# Substitutions in a minibinder against a Nitrospirota nucleotidyl transferase domain

The starting design is a 66-residue minibinder that lays two helices against a polymerase nucleotidyl transferase domain-containing protein from Nitrospirota. All structures here are models, and the effects on binding are computed estimates that no experiment has tested.

Target sequence: MEVKKTIDIQKLIKICRRHKINFLAIFGSYARGDYSEKSDLDLLIRFSEEVDDEITLLDFVGIEQELSEELQVKVDLLTEDSISPYIKKYIMDDLKVIYNEG

Starting binder sequence: SMTKEDIERFFRLKRELKEKAKKLRAAGQLDPNGEDYRAVEEAWLEFKENPDDPEAIERFVRRALN

Backbone model:
């Protein structure tokens, strides 16, 4: 059965790598496959140590907006270091890792 | 431990803070010493430093949104 709009995974990876993101995973409705046209693309990320201390929230939302524009979907970014172990456990059941470089 | 309500509160607060940050960025309010900029960044830091304390996080977010 043909599903709704799909995400250009190669473009997602390319943009994330350019911003020095070394861990990228999808969670939520896109990971489960039950998304609708109105669903956000929920991403869990980690920045490399090289840039992590320099990324501000304004930089972060700028990356989120770039991803949303390039992928034509509302992207919702979360960083690993800004969620509690309880929230991490809540999303891990659905987590789909795209890449993890360490 | 966090309840389901606490988890929903966490995501709501994060969305509200990100929306404020987007408004600052769109308005060109990028001065790191600006009051709104500092409040937003302090709230973001609270998510990282005390992720299990939604009450503390909310206090910081509310200050940043005012």
């Amino acid at each position: 059965m043909e599903v709704k709009k799909t995400i250009d995974i190669q473009k997602l990876i390319k943009i994330c790598r350019r911003h020095k993101i070394n861990f990228l995973a999808i969670f939520g409705s896109y990971a489960r496959g039950d998304y609708s046209e109105k669903s956000d693309l929920d991403l869990l990320i980690r920045f490399s140590e090289e840039v992590d201390d320099e990324i501000t929230l304004l930089d972060f939302v700028g990356i989120e907006q770039e991803l949303s524009e390039e992928l034509q979907v509302k992207v919702d970014l979360l960083t690993e270091d800004s969620i509690s172990p309880y929230i991490k456990k809540y999303i891990m059941d659905d987590l789909k890792v795209i890449y993890n470089e360490g | 431990s966090m309840t389901k309500e606490d988890i929903e509160r966490f995501f709501r607060l994060k969305r509200e803070l990100k929306e404020k940050a987007k408004k600052l960025r769109a308005a060109g309010q990028l001065d790191p010493n600006g009051e709104d900029y500092r409040a937003v960044e302090e709230a973001w830091l609270e998510f990282k430093e005390n992720p299990d304390d939604p009450e503390a996080i909310e206090r910081f977010v509310r200050r940043a949104l005012n």

The binder's N-terminus and first helix cover target L78, I83, Y86, I87 and Y90. That helix continues past target L57, F60 and V61, with binder K18 forming salt bridges to target E64 and D76. From the second helix, E41 and W44 also meet target L57. Each variant is compared with the baseline, the best design up to that point.

## A21→L/E41→M

Binder A21 sits against target L57 and V61, while E41 contacts target T56 and L57 and hydrogen bonds to the L57 backbone. Predicted affinity decreases sharply when both are replaced. L21 adds target L58, but M41 retains only its packing against L57. Methionine cannot reproduce the carboxylate's hydrogen bond, a plausible cause, although the substitutions are not separated.

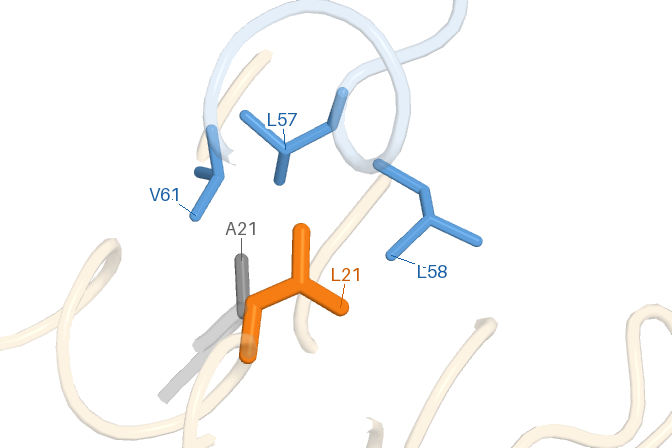
A21→L beside target L57, L58 and V61, with the old side chain gray, the new one orange and target residues blue. Each close-up shows one of several predicted models, with close polar atoms joined by dashes; the text counts only contacts that most of the models share.

## I7→F/F10→A/E41→F/D52→L

Binder I7 contacts target Y90, F10 covers target I83 and I87, E41 holds the target backbone, and D52 grazes target S84. This combination is predicted to be strongly deleterious. No reliable bound arrangement emerges, so new contacts cannot be assigned. Removing both an aromatic contact and a hydrogen bond may be responsible.

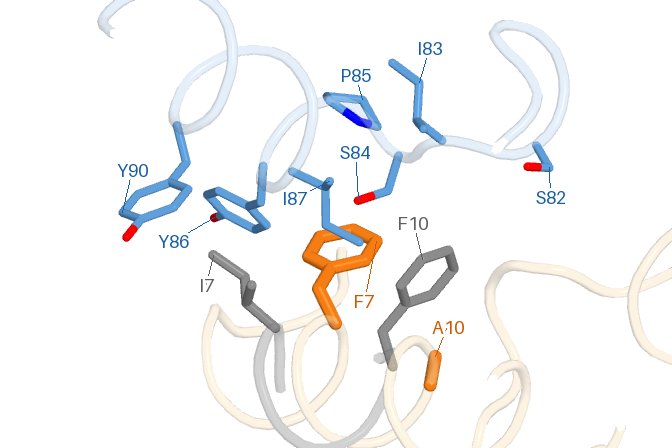
I7→F/F10→A with target I83, I87 and Y90.

## F11→Y/E41→R/F47→M/K48→R

Alongside E41, this variant replaces binder F11, which rests on target L78 and I87, and F47 and K48, which meet target D81 and S82, F47 only faintly. The changes are predicted to destabilize the complex severely. The binder's placement becomes uncertain; reversing the charge at position 41 or burying a hydroxyl at 11 could contribute.

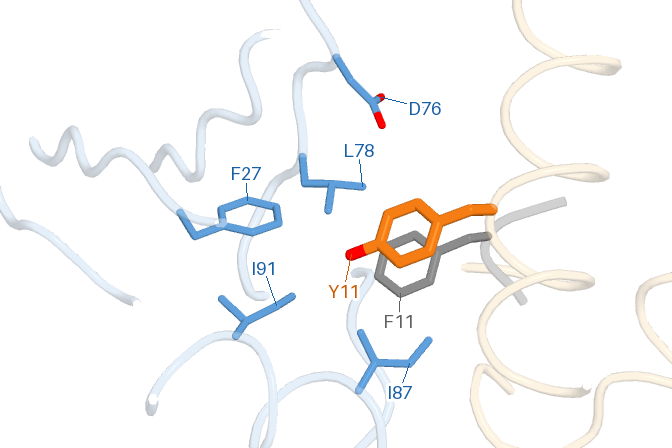
F11→Y among target F27, D76, L78, I87 and I91.

## S1→H/K14→F/R38→I/V40→L

Binder S1 touches target Y86, K14 lies on target L78 and hydrogen bonds to S82, and V40 meets target L57. Binder R38 has no consistent partner. With all four replaced, predicted affinity increases, and the variant becomes the baseline.

F14 contacts target F60, L78 and S82, L40 stays on L57, H1 only brushes Y86, and I38 remains unengaged. Binder R15 also gains a salt bridge to target D76. A ring probably suits the nonpolar surface between F60 and L78 better than a lysine, whose charge is costly to bury, but the gain belongs to the set.

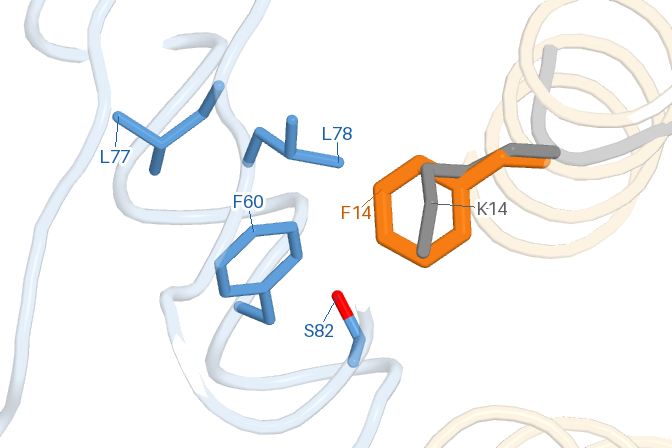
K14→F with target F60, L77, L78 and S82.

## F14→V/L17→T

Smaller side chains replace the newly introduced F14 and binder L17, which leans on target L57. The pair is predicted to be deleterious. V14 reaches only target L78, T17 scarcely meets L57, and the binder's R15 salt bridge disappears. Both replacements are β-branched, so weaker helix formation may compound the lost packing.

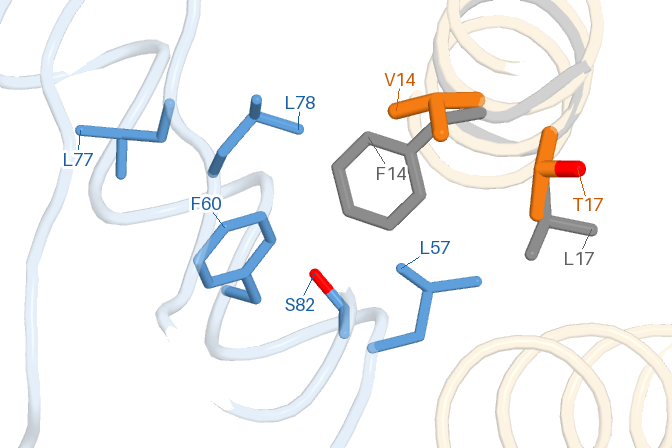
F14→V/L17→T with target L57, F60, L78 and S82.

## F10→W/A27→S

Binder F10 lies against target S82, I83 and I87, whereas A27 makes no lasting contact. These substitutions are predicted to stabilize the complex, and both pass into the baseline.

W10 keeps those partners and extends to target L78, while S27 stays off the interface. New hydrogen bonds link the binder's H1 backbone to target Y86 and binder W44 to the backbone of target I55. Broader coverage of the hydrophobic patch by the indole is the likeliest explanation, though W10 is not tested alone.

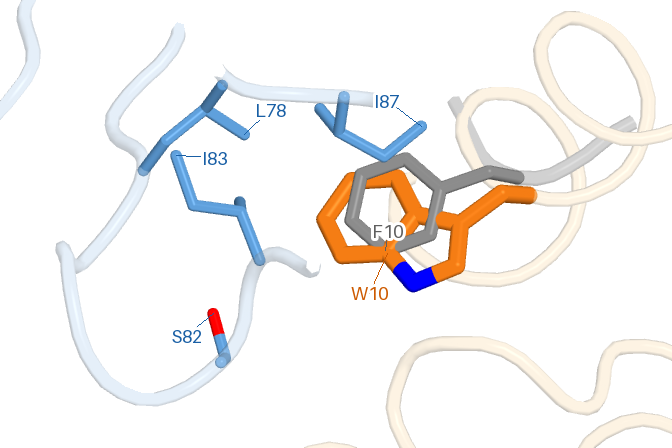
F10→W against target L78, S82, I83 and I87.

## M2→V/E41→N

Binder M2 spans target Y86 and I87, and E41 engages target T56 and the L57 backbone. Shortening both decreases predicted affinity. V2 retains only Y86, N41 hardly reaches L57, and binder H1 loses its hold on Y86. Asparagine can accept hydrogen bonds but may be too short to do so here.

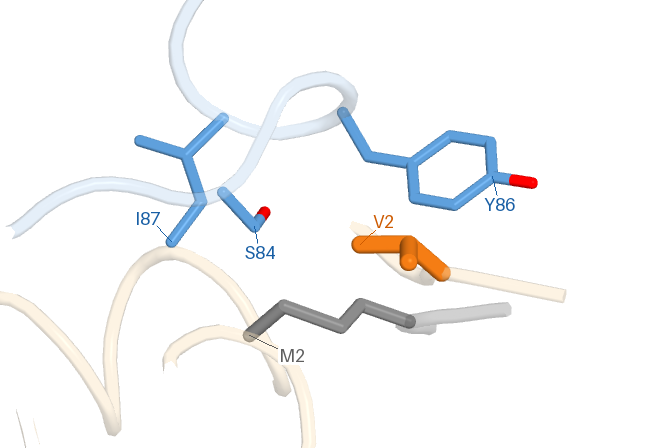
M2→V near target S84, Y86 and I87.

## K22→R/P51→G

Binder K22 pairs with target E64 and lies along V61 and Q65; binder P51 rests on target I83 and S84. The variant is predicted to be neutral and is not retained. R22 keeps only the salt bridge, and G51 just grazes S84. The lost packing may be dispensable, or offset by new contacts from binder R25 and W44.

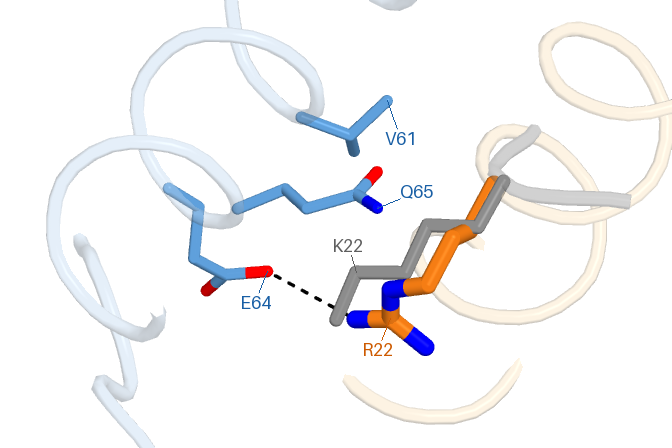
K22→R with target V61, E64 and Q65.

## R15→N/L30→V

In the baseline, binder R15 forms a salt bridge with target D76, and L30 touches target L58. Predicted affinity is essentially unchanged by their replacement, so the baseline stands. V30 still meets L58, while N15 gives up the salt bridge, suggesting that this ion pair contributes little.

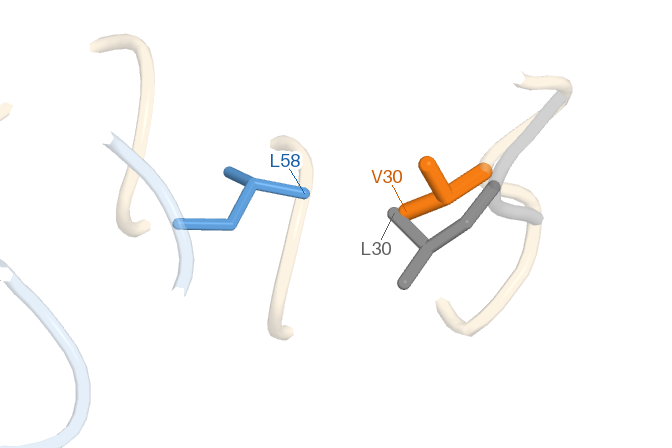
L30→V beside target L58.

## R15→Y/F47→L

Here tyrosine replaces binder R15, the partner of target D76, and leucine replaces F47, which skims target S82. The result is predicted to be deleterious. Y15 and L47 make only marginal contact with target K74 and S82, respectively, and binder H1 disengages from target Y86. Since losing the salt bridge is tolerated with asparagine, the contacts offer no clear explanation.

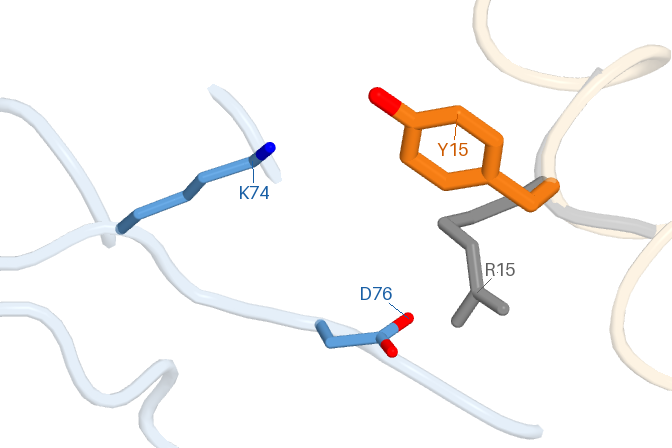
R15→Y near target K74 and D76.

## M2→L/I7→E/W10→M/L40→W

Binder M2, I7 and W10 all converge on target I87, while L40 contacts target L57. A large decrease in predicted affinity follows their replacement, and modeling yields no dependable pose. Placing a charge against the hydrophobic patch while removing the indole is probably costly, and W40 may be too bulky.

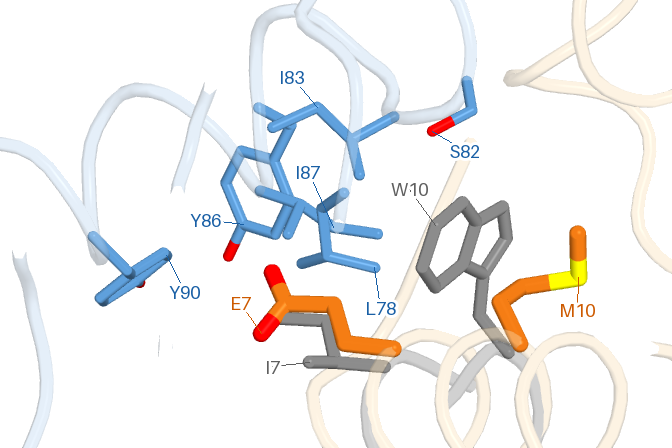
I7→E/W10→M with target L78, I83, I87 and Y90.

## M2→I/W10→H/R15→N/L30→W

This variant changes binder M2 and W10 around target I87, R15 opposite target D76, and L30 beside target L58. Its net effect is predicted to be neutral, leaving the baseline in place. I2 keeps target Y86, W30 keeps L58, and N15 has no steady partner. H10 loses target L78 but retains I83 and I87 and hydrogen bonds to the S82 backbone, which may compensate for its smaller ring.

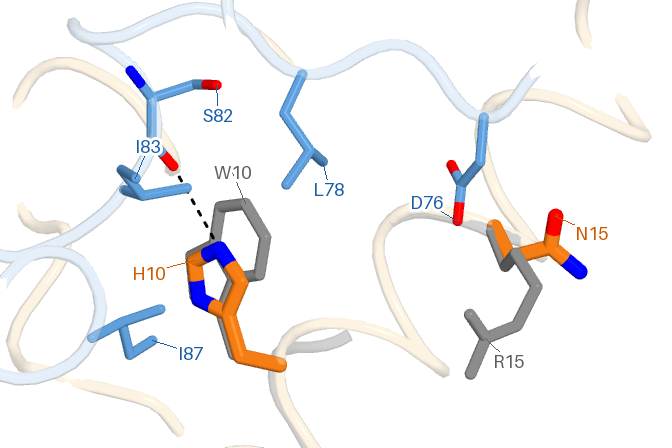
W10→H/R15→N with target D76, L78, S82, I83 and I87.

## A21→M/L40→V

Binder A21 and L40 both touch target L57, and A21 also meets V61. Enlarging one and trimming the other leaves predicted affinity about the same, and neither is kept. M21 adds target L58, V40 largely withdraws from L57, and binder E41 gains a hydrogen bond to the L58 backbone. Position 21 apparently has room, which points toward E41→M as the liability in the first variant without proving it.

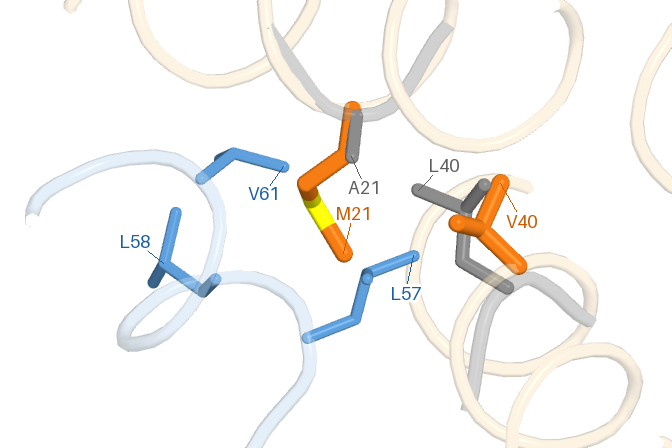
A21→M/L40→V around target L57, L58 and V61.

## F11→I/F14→S/R15→D/D52→S

Binder F11 covers target L78, I87 and Y90, F14 bridges target F60 and L78, R15 pairs with target D76, and D52 skims target S84. Together the substitutions are predicted to be highly deleterious. I11, S14 and S52 make only glancing contacts, and D15 sits close to the like-charged D76. Lost aromatic packing and electrostatic repulsion probably both contribute.

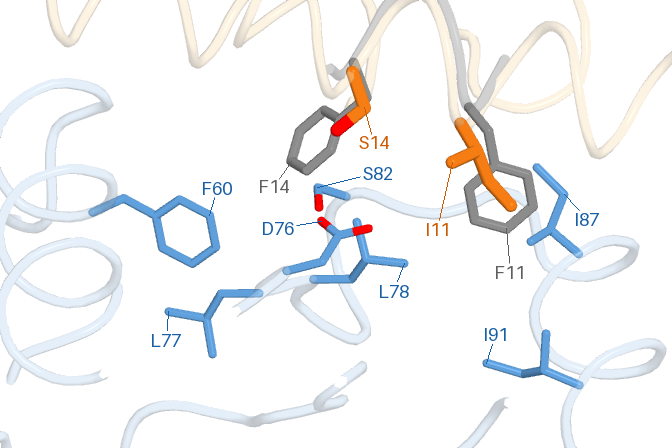
F11→I/F14→S with target F60, D76, L78 and I87.

## E41→V/W44→F

Binder W44 covers target T56, L57, F60 and T79 and hydrogen bonds to the I55 backbone, as binder E41 does to that of L57. Replacing them is predicted to destabilize the complex. F44 retains only L57, which V41 scarcely reaches. Neither side chain can hydrogen bond, and this, with the reduced packing, probably explains the loss.

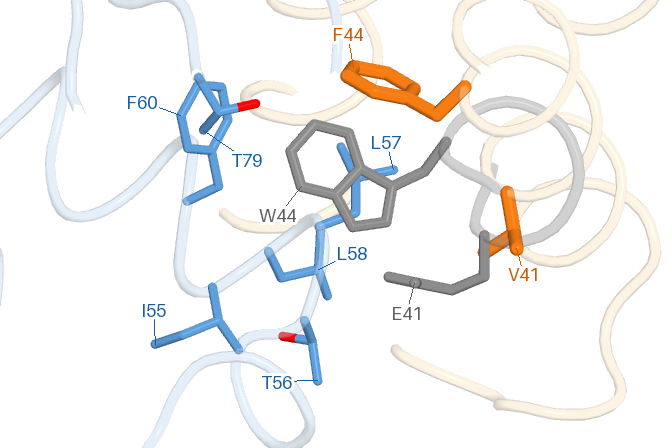
E41→V/W44→F with target I55, T56, L57, F60 and T79.

## L40→D/F47→H

Binder L40 rests on target L57, and F47 lightly touches target S82. Predicted affinity decreases steeply in this variant. Neither new residue engages the target consistently, and binder R25 and W44 lose their hydrogen bonds to it. A carboxylate is probably unsuited to the surface of L57, and polar residues here may also disturb the binder's own packing.

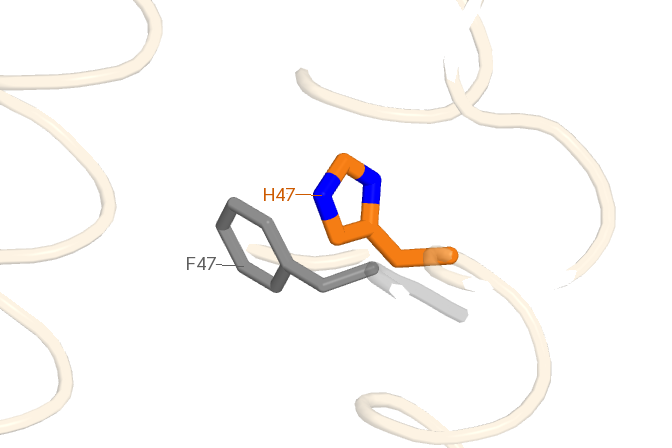
F47→H with the old binder superimposed on the new pose and no target residue near enough to be drawn.

## L17→M/R25→L

Binder L17 meets target L57, while R25 lies over target G62 and hydrogen bonds to Q65. The exchange is predicted to be neutral and is not carried forward. M17 preserves the L57 contact, and L25 turns to target L58, where nonpolar packing may offset the lost hydrogen bond.

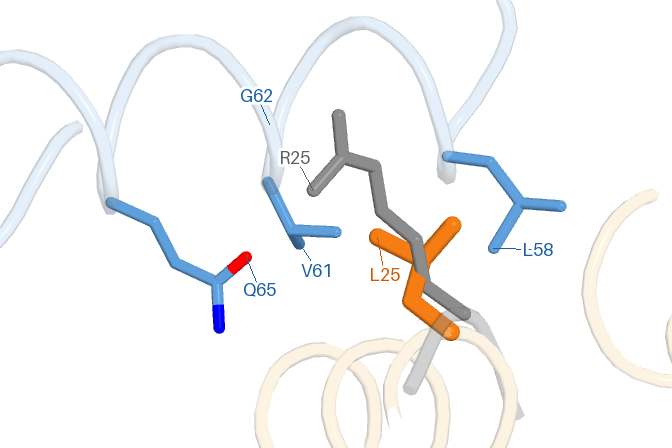
R25→L with target L58, V61, G62 and Q65.

## I7→F/F14→Y/L30→R/F47→I

Binder I7 contacts target I87 and Y90, F14 spans target F60 and L78, L30 meets target L58, and F47 brushes target S82. The four substitutions are predicted to destabilize the complex greatly. F7 and R30 keep the same partners, I47 settles against S82, and Y14 trades F60 for S82; binder L40 also leaves target L57. The added hydroxyl may push the ring away from F60, but these modest shifts do not fully explain so large a loss.

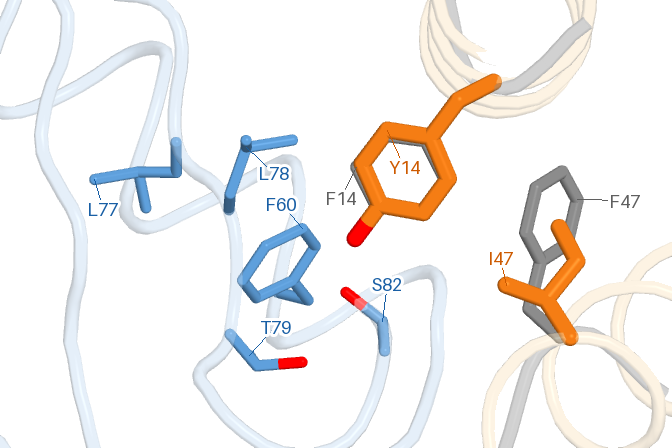
F14→Y/F47→I with target F60, L78 and S82.

## The resulting design

The best design overall carries S1→H/F10→W/K14→F/A27→S/R38→I/V40→L. Its predicted affinity exceeds that of the starting design, and its interface is modeled with confidence.

Final binder sequence: HMTKEDIERWFRLFRELKEKAKKLRASGQLDPNGEDYIALEEAWLEFKENPDDPEAIERFVRRALN

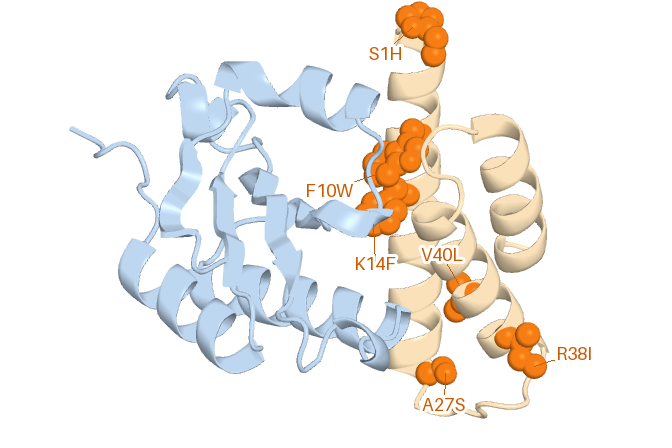
The whole complex, with the target pale blue, the binder pale orange and the side chains that differ from the start as orange spheres.

## What the target asks of a binder

Because every variant combines substitutions, preferences at single positions are inferred. The predictions favor aromatic coverage of target F60, L78, I83 and I87, with binder tryptophan at 10 and phenylalanine at 11 and 14, flanked by nonpolar M2 and I7. Around target L57, they favor medium-sized hydrophobic side chains at binder 17 and 40, with E41 and W44 hydrogen bonding to the target backbone. Every variant replacing E41 lowers predicted affinity. Binder K18 links target E64, D76 and the L77 backbone, though it is never varied.

Binder positions 15, 21, 22, 25, 30 and 51 appear to tolerate some change. The predictions argue against acidic residues at 7, 15 and 40, smaller or hydroxyl-bearing side chains at 11 and 14, and loss of the ring at 10. They also favor keeping F47, whose replacement always accompanies a loss despite its slight contact with the target.